# Design review: a nanobody against an AcrR-family transcriptional regulator

The target is a DNA-binding transcriptional regulator of the AcrR family, from Bacteroidota.

Target sequence: MPVSDKKVNMDASTEERIKAAARIVFTKKGFQATKVRDIAAQADINLSLVNYYFRSKEKLFQLVMAEVVDKLINAVIGVLNNEQLTLQQQIEQVADHYINLLLKNPDFPIFMVNEIFAGTDDLFKDNRKNAIFQSHFFKQLFALQKTGKLSIHPLHIMMNLIGFVVMPFLARPLLERNKVIKNNEFQALMEERRKLIPAWIKGMLK

Starting nanobody, numbered like the target by simple position along the chain shown: QVQLVESGGGLVQAEGSLRLSCLVSGDDFDDATLGWYRQAPGKQREFVARINIFGETKYADSVRGRFTISKDNSKKTLYLQMGSLQPEDTAVYYCRLILVDEYWGQGTQVTVSS

Predicted structure:
Amino acid sequence: MPVSDKKVNMDASTEERIKAAARIVFTKKGFQATKVRDIAAQADINLSLVNYYFRSKEKLFQLVMAEVVDKLINAVIGVLNNEQLTLQQQIEQVADHYINLLLKNPDFPIFMVNEIFAGTDDLFKDNRKNAIFQSHFFKQLFALQKTGKLSIHPLHIMMNLIGFVVMPFLARPLLERNKVIKNNEFQALMEERRKLIPAWIKGMLK
Amino acid sequence: QVQLVESGGGLVQAEGSLRLSCLVSGDDFDDATLGWYRQAPGKQREFVARINIFGETKYADSVRGRFTISKDNSKKTLYLQMGSLQPEDTAVYYCRLILVDEYWGQGTQVTVSS
């Protein structure tokens, strides 16, 4: 909805209110059960206005998830470049950021798989690639490899870390549907993995 | 295992100079970020300076221009050259090694008299 003399501020505020409401509703009901009217009600905004800004819940979900990706990647970049942390502390904090995000956003794993395979992800925009792979974390790992103190390629460290964190969340629907785990058991297992994953990765830093 | 032993502390008059050393045992010296921290009585331990594996240095604002961090890989020794010392520099100075894990020395006392 265009508004005359305050369009820019109202548009930005309204857009952010709709996205914040969407985040709440998607987190509470999941993507499939969410209707645009639920988001409008949560935001206390007319349904027609929500449809004007975003056209569909699919588009709104993509925008909300893009913000989730941005927050995660920026946090990870900050950790990987924090020279006050040991390599072990950096691994612990990256695992924590991922686990926190994945527990809070149950639709995120399948969203990212779909974006990656469709080629529509933006995880490695030019600045992000350099910020990650030219980070203090990676520079130290490459130095250790060069001197023979790390026996594997540094990418294995990050790939294993991300794999250990993400794979259980992708498998969660299968495990819960088949009663291998109960819902509250999954969260308890992920809380344990906050300590287990860094310990496993530490063994690989040889 | 890795051990860090500080030396070179002592009593010095204001505007004086002092050189701290930290001898590091073990294999991690060349690959680690190395640093100096200090703790005055009743205060939190605070960052002073660090040098990374590429020789890049960083200093706390309170010591910039007065202190110089350096290292000698052949001697496995970290240094802190402290100049223009003031009474507020009085503290126990600790060296720190940061790699997979962190290690601290037991500290060396620096006392600056007015």

All the structures, contacts and shifts in binding below come from computation; none was measured in a laboratory.

## 1. D101S and E102P

This variant changed two neighbors in the binder's CDR3. D101 formed a salt bridge with the target's K202, in a helix near the end of the chain, and E102 packed against T86, in a loop. The mutations put a small, neutral serine at 101 and a rigid proline at 102.

The variant was much less likely to bind, by the model, and the starting design stayed the current lead. No reliable placement came back, so the new contacts can't be read. Serine has no charge to offer K202, which may be part of the reason, but the two mutations were not separated.

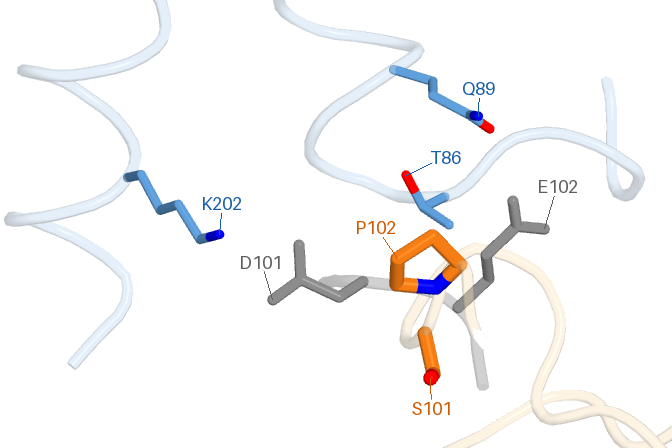
D101S and E102P on the binder, laid onto the earlier pose, with the old side chains gray, the new ones orange and the target's T86, Q89 and K202 blue. Throughout, dashed lines are the polar contacts of just the one model drawn; the text goes by what most predictions agree on, which may be fewer bonds.

## 2. D31S and L99K

D31, in CDR1, made a backbone H-bond to the target's Q140, packed against L144 and K149, and formed a salt bridge with K149. L99, in CDR3, paired backbone to backbone with L87 and packed on L144. Here D31 became serine and L99 became lysine.

By the model, this variant was about as likely to bind as the current lead, which was kept. S31 made only slight contact with Q140, L144 and K149. K99 kept the backbone pairing with L87 but lost the packing on L144. Contacts disappeared without a predicted cost, and the model's pose doesn't explain why.

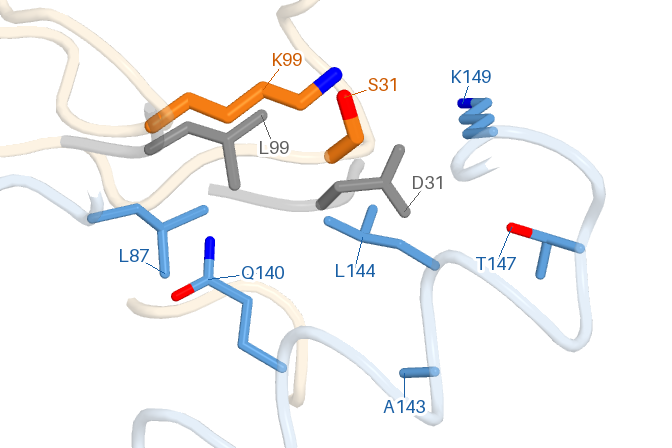
D31S and L99K on the binder, near the target's L87, Q140, A143, L144, T147 and K149.

## 3. I53Y and L99M

I53, in CDR2, packed on the target's Q140. L99 held its backbone pairing with L87 and its packing on L144. The mutations placed a large, aromatic tyrosine at 53 and a flexible, still hydrophobic methionine at 99.

The model rated this variant much less likely to bind, so the current lead didn't change. With no dependable pose, nothing can be said about the new contacts. Tyrosine is the bigger departure in size and polarity and may have fitted poorly, but the pair can't be untangled.

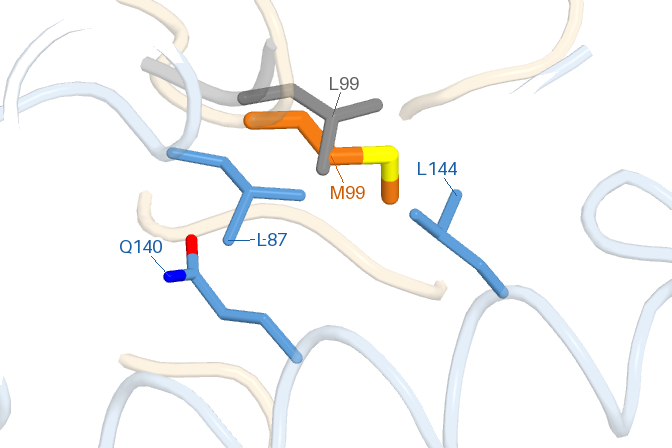
L99M on the binder, with the target's L87, Q140 and L144.

## 4. V100L

V100 sat in the middle of CDR3. Its backbone bonded to the target's T86 and Q88, while its side chain packed on K202 and L205. The single mutation to leucine kept the side chain hydrophobic but made it larger and changed its shape.

This variant was less likely to bind, by the model, and was not carried forward. The predicted pose was too uncertain to show what L100 touched. Since leucine is at least as hydrophobic as valine, the likelier problem is its shape.

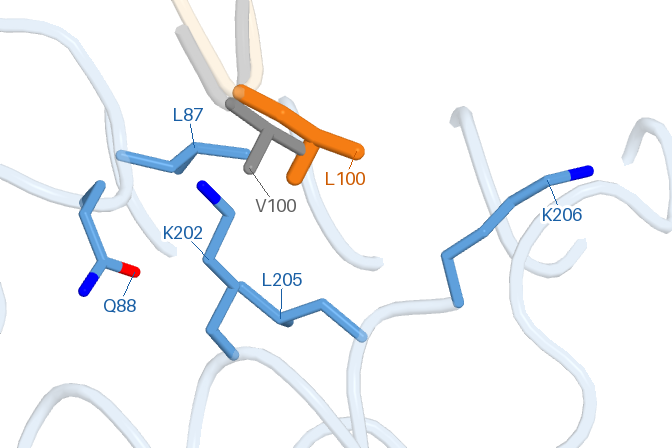
V100L on the binder, with the target's L87, Q88, K202, L205 and K206.

## 5. T33K

T33, in CDR1, made only slight contact with the target's E83, H136 and Q140. The mutation replaced this small, polar residue with lysine, which is long and positively charged.

Binding became less likely, by the model, and the current lead stood. Again the pose was not trustworthy enough to give new contacts. A positive charge might have been expected to suit E83, so the extra length and bulk may have counted for more.

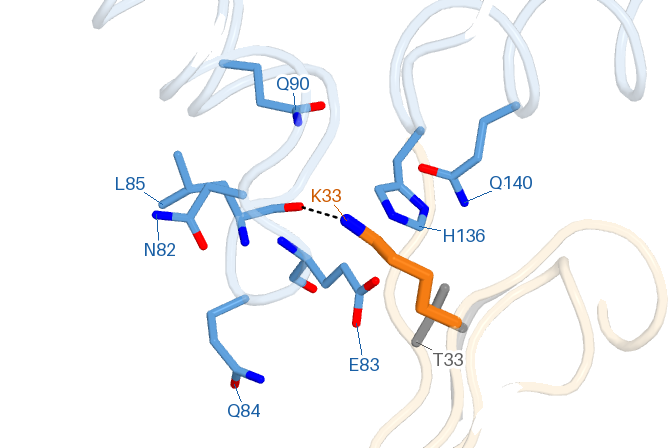
T33K on the binder, with the target's N82, E83, Q84, L85, Q90, H136 and Q140.

## 6. D31V and A32P

Two adjacent CDR1 residues changed together. D31 made its backbone H-bond to the target's Q140, packed on L144 and K149, and formed a salt bridge with K149. A32 only grazed Q140. The mutations brought in a hydrophobic valine and a rigid proline.

The model found this variant more likely to bind, and it became the current lead, with both mutations carried forward. V31 kept the backbone H-bond to Q140 and packed on Q140, A143 and L144, while P32 still made only slight contact with Q140. Elsewhere on the binder, D28 gained a salt bridge with K149, T33 an H-bond to H136, and N52 packing on E83. Valine probably suits the nonpolar A143 and L144 better than a charged aspartate, though proline's share is unknown.

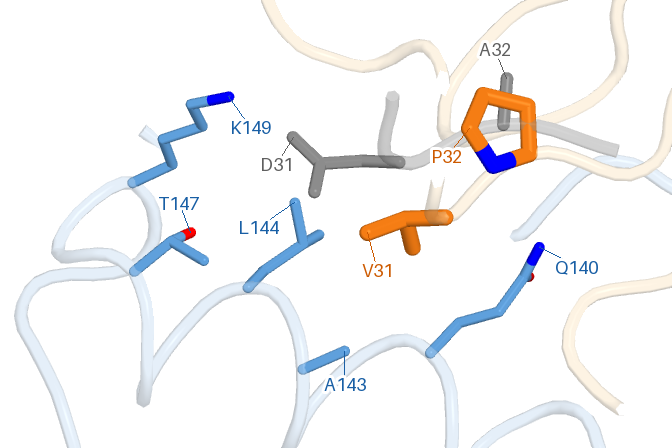
D31V and A32P on the binder, with the target's Q140, A143, L144, T147 and K149.

## 7. D28F and L99K

In the current lead, D28 of CDR1 packed on the target's K149 and formed a salt bridge with it. L99 paired backbone to backbone with L87 and packed on L87, Q140 and L144. This variant put an aromatic phenylalanine at 28 and a lysine at 99.

It was much less likely to bind, by the model, and the current lead was retained. The model could not settle on a pose, which leaves the new contacts unknown. Removing the negative charge that faced K149 may have hurt, but this pair alone can't show how the loss was divided.

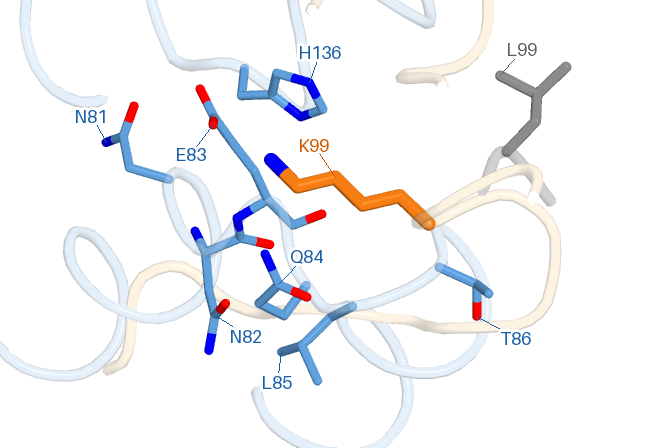
L99K on the binder, laid onto the earlier pose, with the target's N81, N82, E83, Q84, L85, T86 and H136.

## 8. D28F

This variant made the mutation at 28 alone, leaving L99 in place. D28 again started with its packing on the target's K149 and its salt bridge to the same residue.

By the model, the variant was less likely to bind, though the drop was smaller than for the previous pair. The current lead remained. F28 packed on L144 and K149, but the salt bridge was gone, as were D27's backbone H-bond to K149 and E102's packing on T86. Hydrophobic contact apparently didn't make up for the lost charge pairing. The difference from the previous variant also suggests that L99K added a cost of its own in that setting.

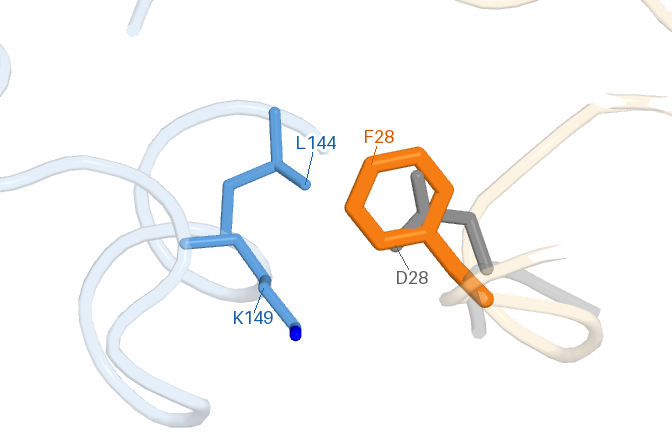
D28F on the binder, with the target's L144 and K149.

## 9. D27Y and V100T

D27, in CDR1, packed on the target's K149 and made a backbone H-bond to it. V100 kept its backbone H-bonds to T86 and Q88 and packed on L205. The mutations were to a large aromatic tyrosine at 27 and, at 100, to threonine, which is close to valine in size but polar.

The variant came out much less likely to bind, by the model, and was set aside. Its pose was unreliable, so its contacts are unknown. Threonine's polar group may be a poor match for L205, but D27Y could equally be responsible.

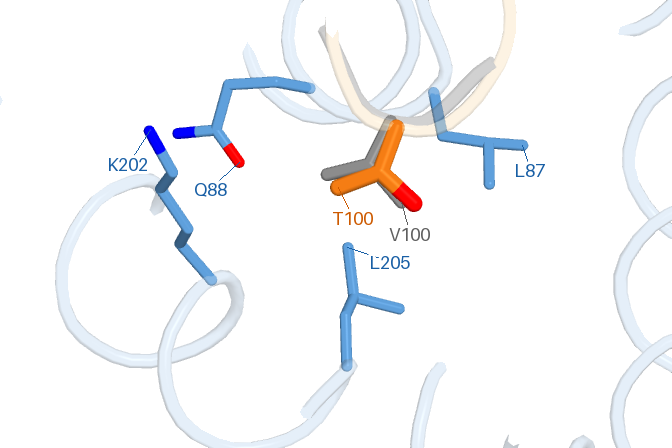
V100T on the binder, with the target's L87, Q88, K202 and L205.

## 10. V100I

V100 again held backbone H-bonds to the target's T86 and Q88, with its side chain on L205. The mutation to isoleucine added a little bulk while staying hydrophobic.

There was no real change in how likely the variant was to bind, by the model, and V100 was kept in the current lead. I100 preserved both backbone bonds and the packing on L205, although D27 lost its backbone H-bond to K149. Isoleucine is close to valine in shape and polarity, which probably explains why it was tolerated.

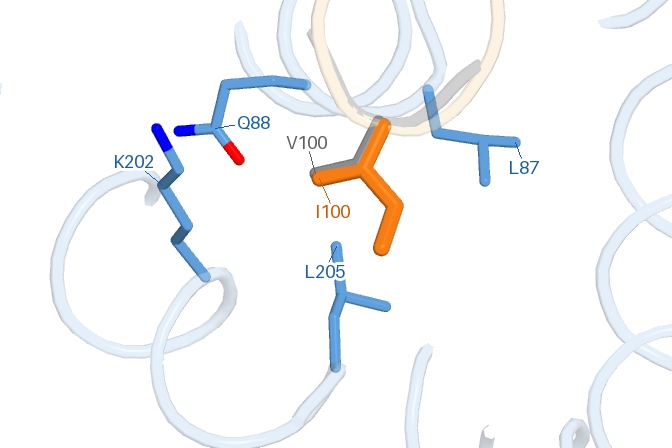
V100I on the binder, with the target's L87, Q88, K202 and L205.

## 11. D28R

D28 packed on the target's K149 and formed a salt bridge with it. The mutation to arginine reversed the charge at this position and lengthened the side chain.

The model judged this variant much less likely to bind, and the current lead held. R28 made only slight contact with L144 and K149, and R96 lost its H-bond to the backbone of Q84. Two positive charges repel, so arginine was probably a poor neighbor for K149.

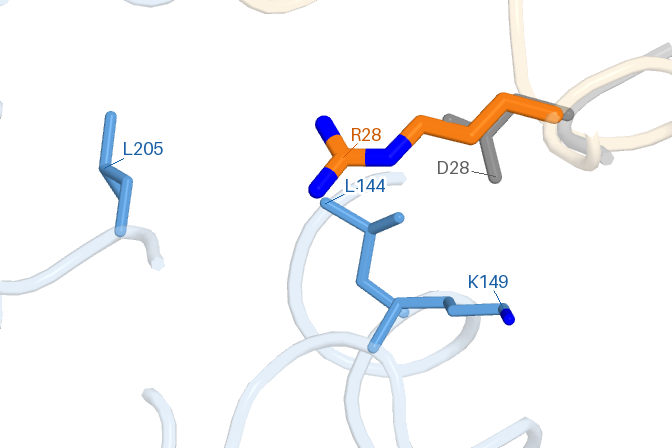
D28R on the binder, with the target's L144, K149 and L205.

## 12. R50I

R50, in CDR2, formed a salt bridge with the target's E83, in a loop. The mutation exchanged this long, charged residue for a shorter, hydrophobic isoleucine.

This variant was more likely to bind, by the model, and it replaced the current lead, so R50I was carried forward. I50 packed on E83, K58 of the binder formed a new salt bridge with E83, and F47 packed on Q84. There were losses too: D27's backbone H-bond to K149, and I53's packing on K139 and Q140. With K58 answering the charge of E83, an arginine at 50 may no longer have been needed.

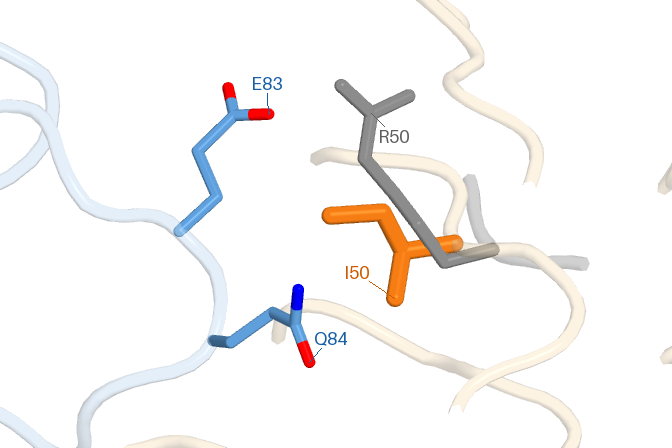
R50I on the binder, with the target's E83 and Q84.

## 13. V100I

The same mutation was now made on the new lead. V100 still made backbone H-bonds to the target's T86 and Q88 and packed on L205.

Once more the variant was about as likely to bind as the current lead, by the model, and valine stayed. I100 kept both backbone bonds and packed on L144 as well as L205. The extra contact brought no predicted gain, in keeping with how similar the two side chains are.

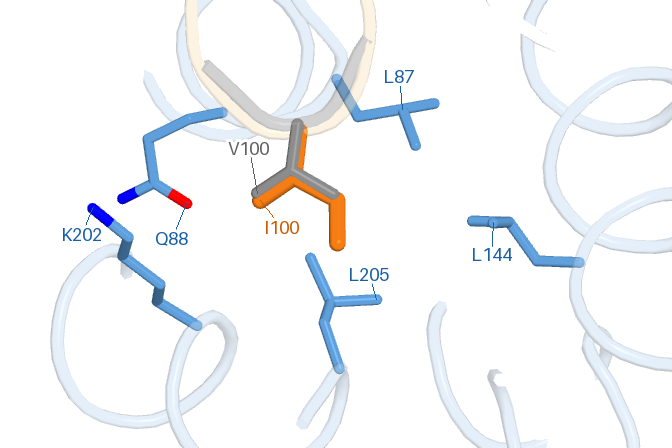
V100I on the binder, with the target's L87, Q88, L144, K202 and L205.

## 14. V100A

Starting from the same V100 contacts, the backbone H-bonds to the target's T86 and Q88 and the packing on L205, this mutation cut the side chain down to alanine.

Binding was much less likely, by the model, and the current lead was unchanged. No confident arrangement emerged from which to read contacts. Alanine is hydrophobic but small, so it probably left too little side chain to cover L205.

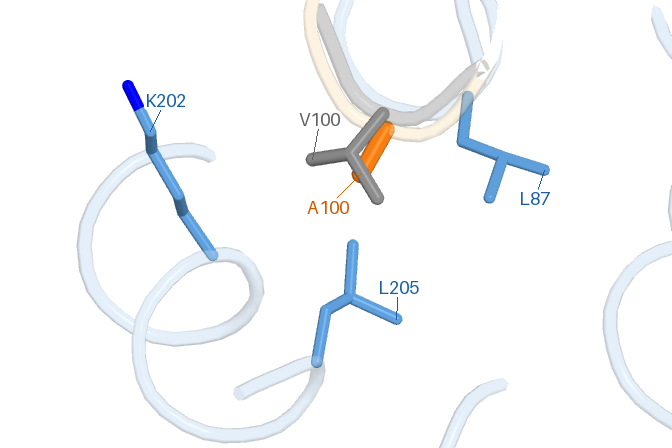
V100A on the binder, with the target's L87, K202 and L205.

## 15. V100I and D101E

V100 bonded through its backbone to the target's T86 and Q88 and packed on L205, while D101 formed a salt bridge with K202. The mutations were to isoleucine at 100 and to glutamate, a longer acid, at 101.

The variant was neither more nor less likely to bind, to any clear degree, by the model, and it was not carried forward. I100 kept all of the valine's listed contacts. E101 kept the salt bridge with K202 and packed on it too. Preserving the negative charge is the likely reason the change at 101 was tolerated.

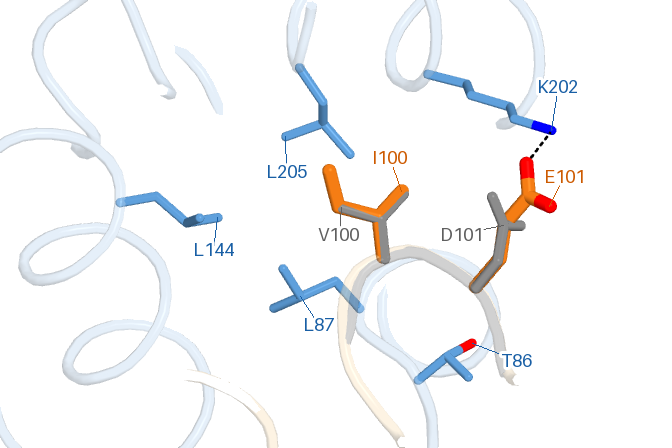
V100I and D101E on the binder, with the target's T86, L87, L144, K202 and L205.

## 16. L99F and D101P

L99 paired backbone to backbone with the target's L87 and packed on L144. D101 formed its salt bridge with K202. The mutations introduced a bulky aromatic phenylalanine at 99 and a rigid, uncharged proline at 101.

This variant was much less likely to bind, by the model, leaving the current lead in place. The pose was too doubtful to interpret. Proline can't supply the charge that faced K202, which may have mattered, but L99F was never tested alone.

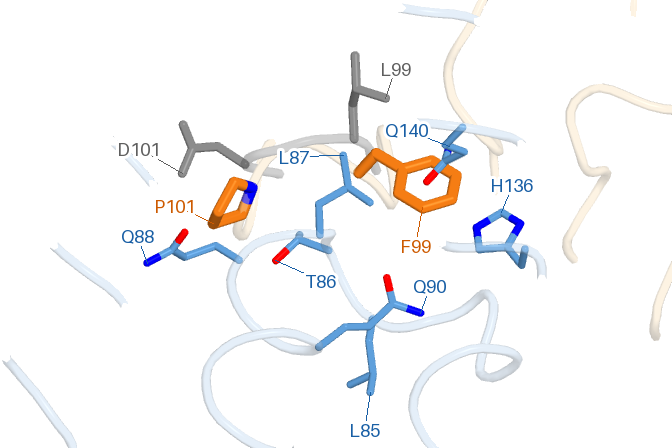
L99F and D101P on the binder, laid onto the earlier pose, with the target's L85, T86, L87, Q88, Q90, H136 and Q140.

## 17. F54L

F54, in CDR2, packed on the target's K139, in a helix. The mutation replaced the aromatic ring with leucine, which is smaller but still hydrophobic.

The variant was more likely to bind, by the model, and became the current lead with F54L carried forward. L54 still packed on K139. D27 regained its backbone H-bond to K149, and L99 added packing on Q140. Leucine's smaller size may have let the surroundings settle better, though these modest contact changes don't fully explain the gain.

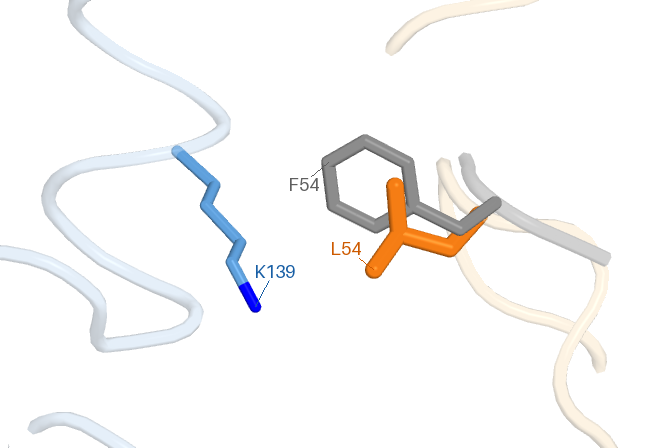
F54L on the binder, with the target's K139.

## The final design

The last lead was the best design overall. It carried D31V, A32P, R50I and F54L, and was much more likely to bind than the starting nanobody, by the model, which was confident in its predicted interface.

Final nanobody sequence: QVQLVESGGGLVQAEGSLRLSCLVSGDDFDVPTLGWYRQAPGKQREFVAIINILGETKYADSVRGRFTISKDNSKKTLYLQMGSLQPEDTAVYYCRLILVDEYWGQGTQVTVSS

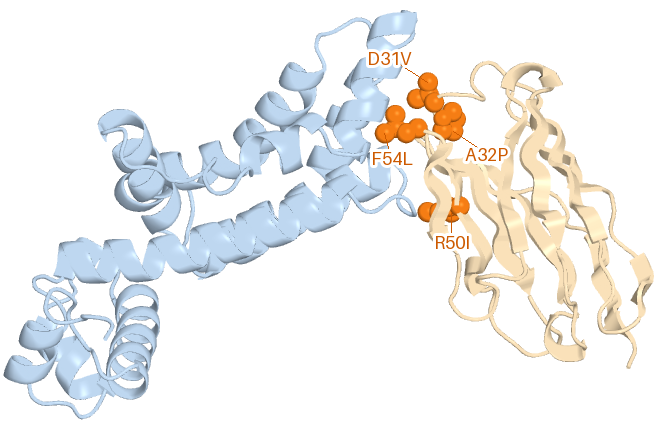
The whole final complex, with the target pale blue, the binder pale orange and the side chains that differ from the start shown as orange spheres.

## What this target wants from a binder

The predictions favor a CDR3 that lies along the target's 84–88 stretch. Position 100 is the best-tested point: its backbone bonds to T86 and Q88, and its side chain should be valine or isoleucine. Leucine and alanine were predicted to be worse, and threonine is doubtful because it was tried only alongside D27Y. Position 101 should stay acidic to face K202. Glutamate appeared acceptable, whereas serine and proline failed only in pairs.

In CDR1, position 28 calls for aspartate opposite K149. Phenylalanine was predicted to weaken binding, and arginine to weaken it greatly. Valine at 31 suits the patch formed by A143 and L144, but its benefit was seen only together with A32P. Position 33 is better left as threonine than changed to lysine.

In CDR2, the predictions favor hydrophobic side chains of moderate size: isoleucine at 50, with K58 pairing with E83, and leucine at 54 against K139. Tyrosine at 53 is suspect but was never isolated.

Leucine at 99 is the cautious choice. Lysine was tolerated once, beside D31S, but seemed costly beside D28F, and methionine and phenylalanine were tried only in failing pairs. Above all, the predictions advise against removing the negative charge that faces K149, or changing the size or shape of the side chain at 100 by much.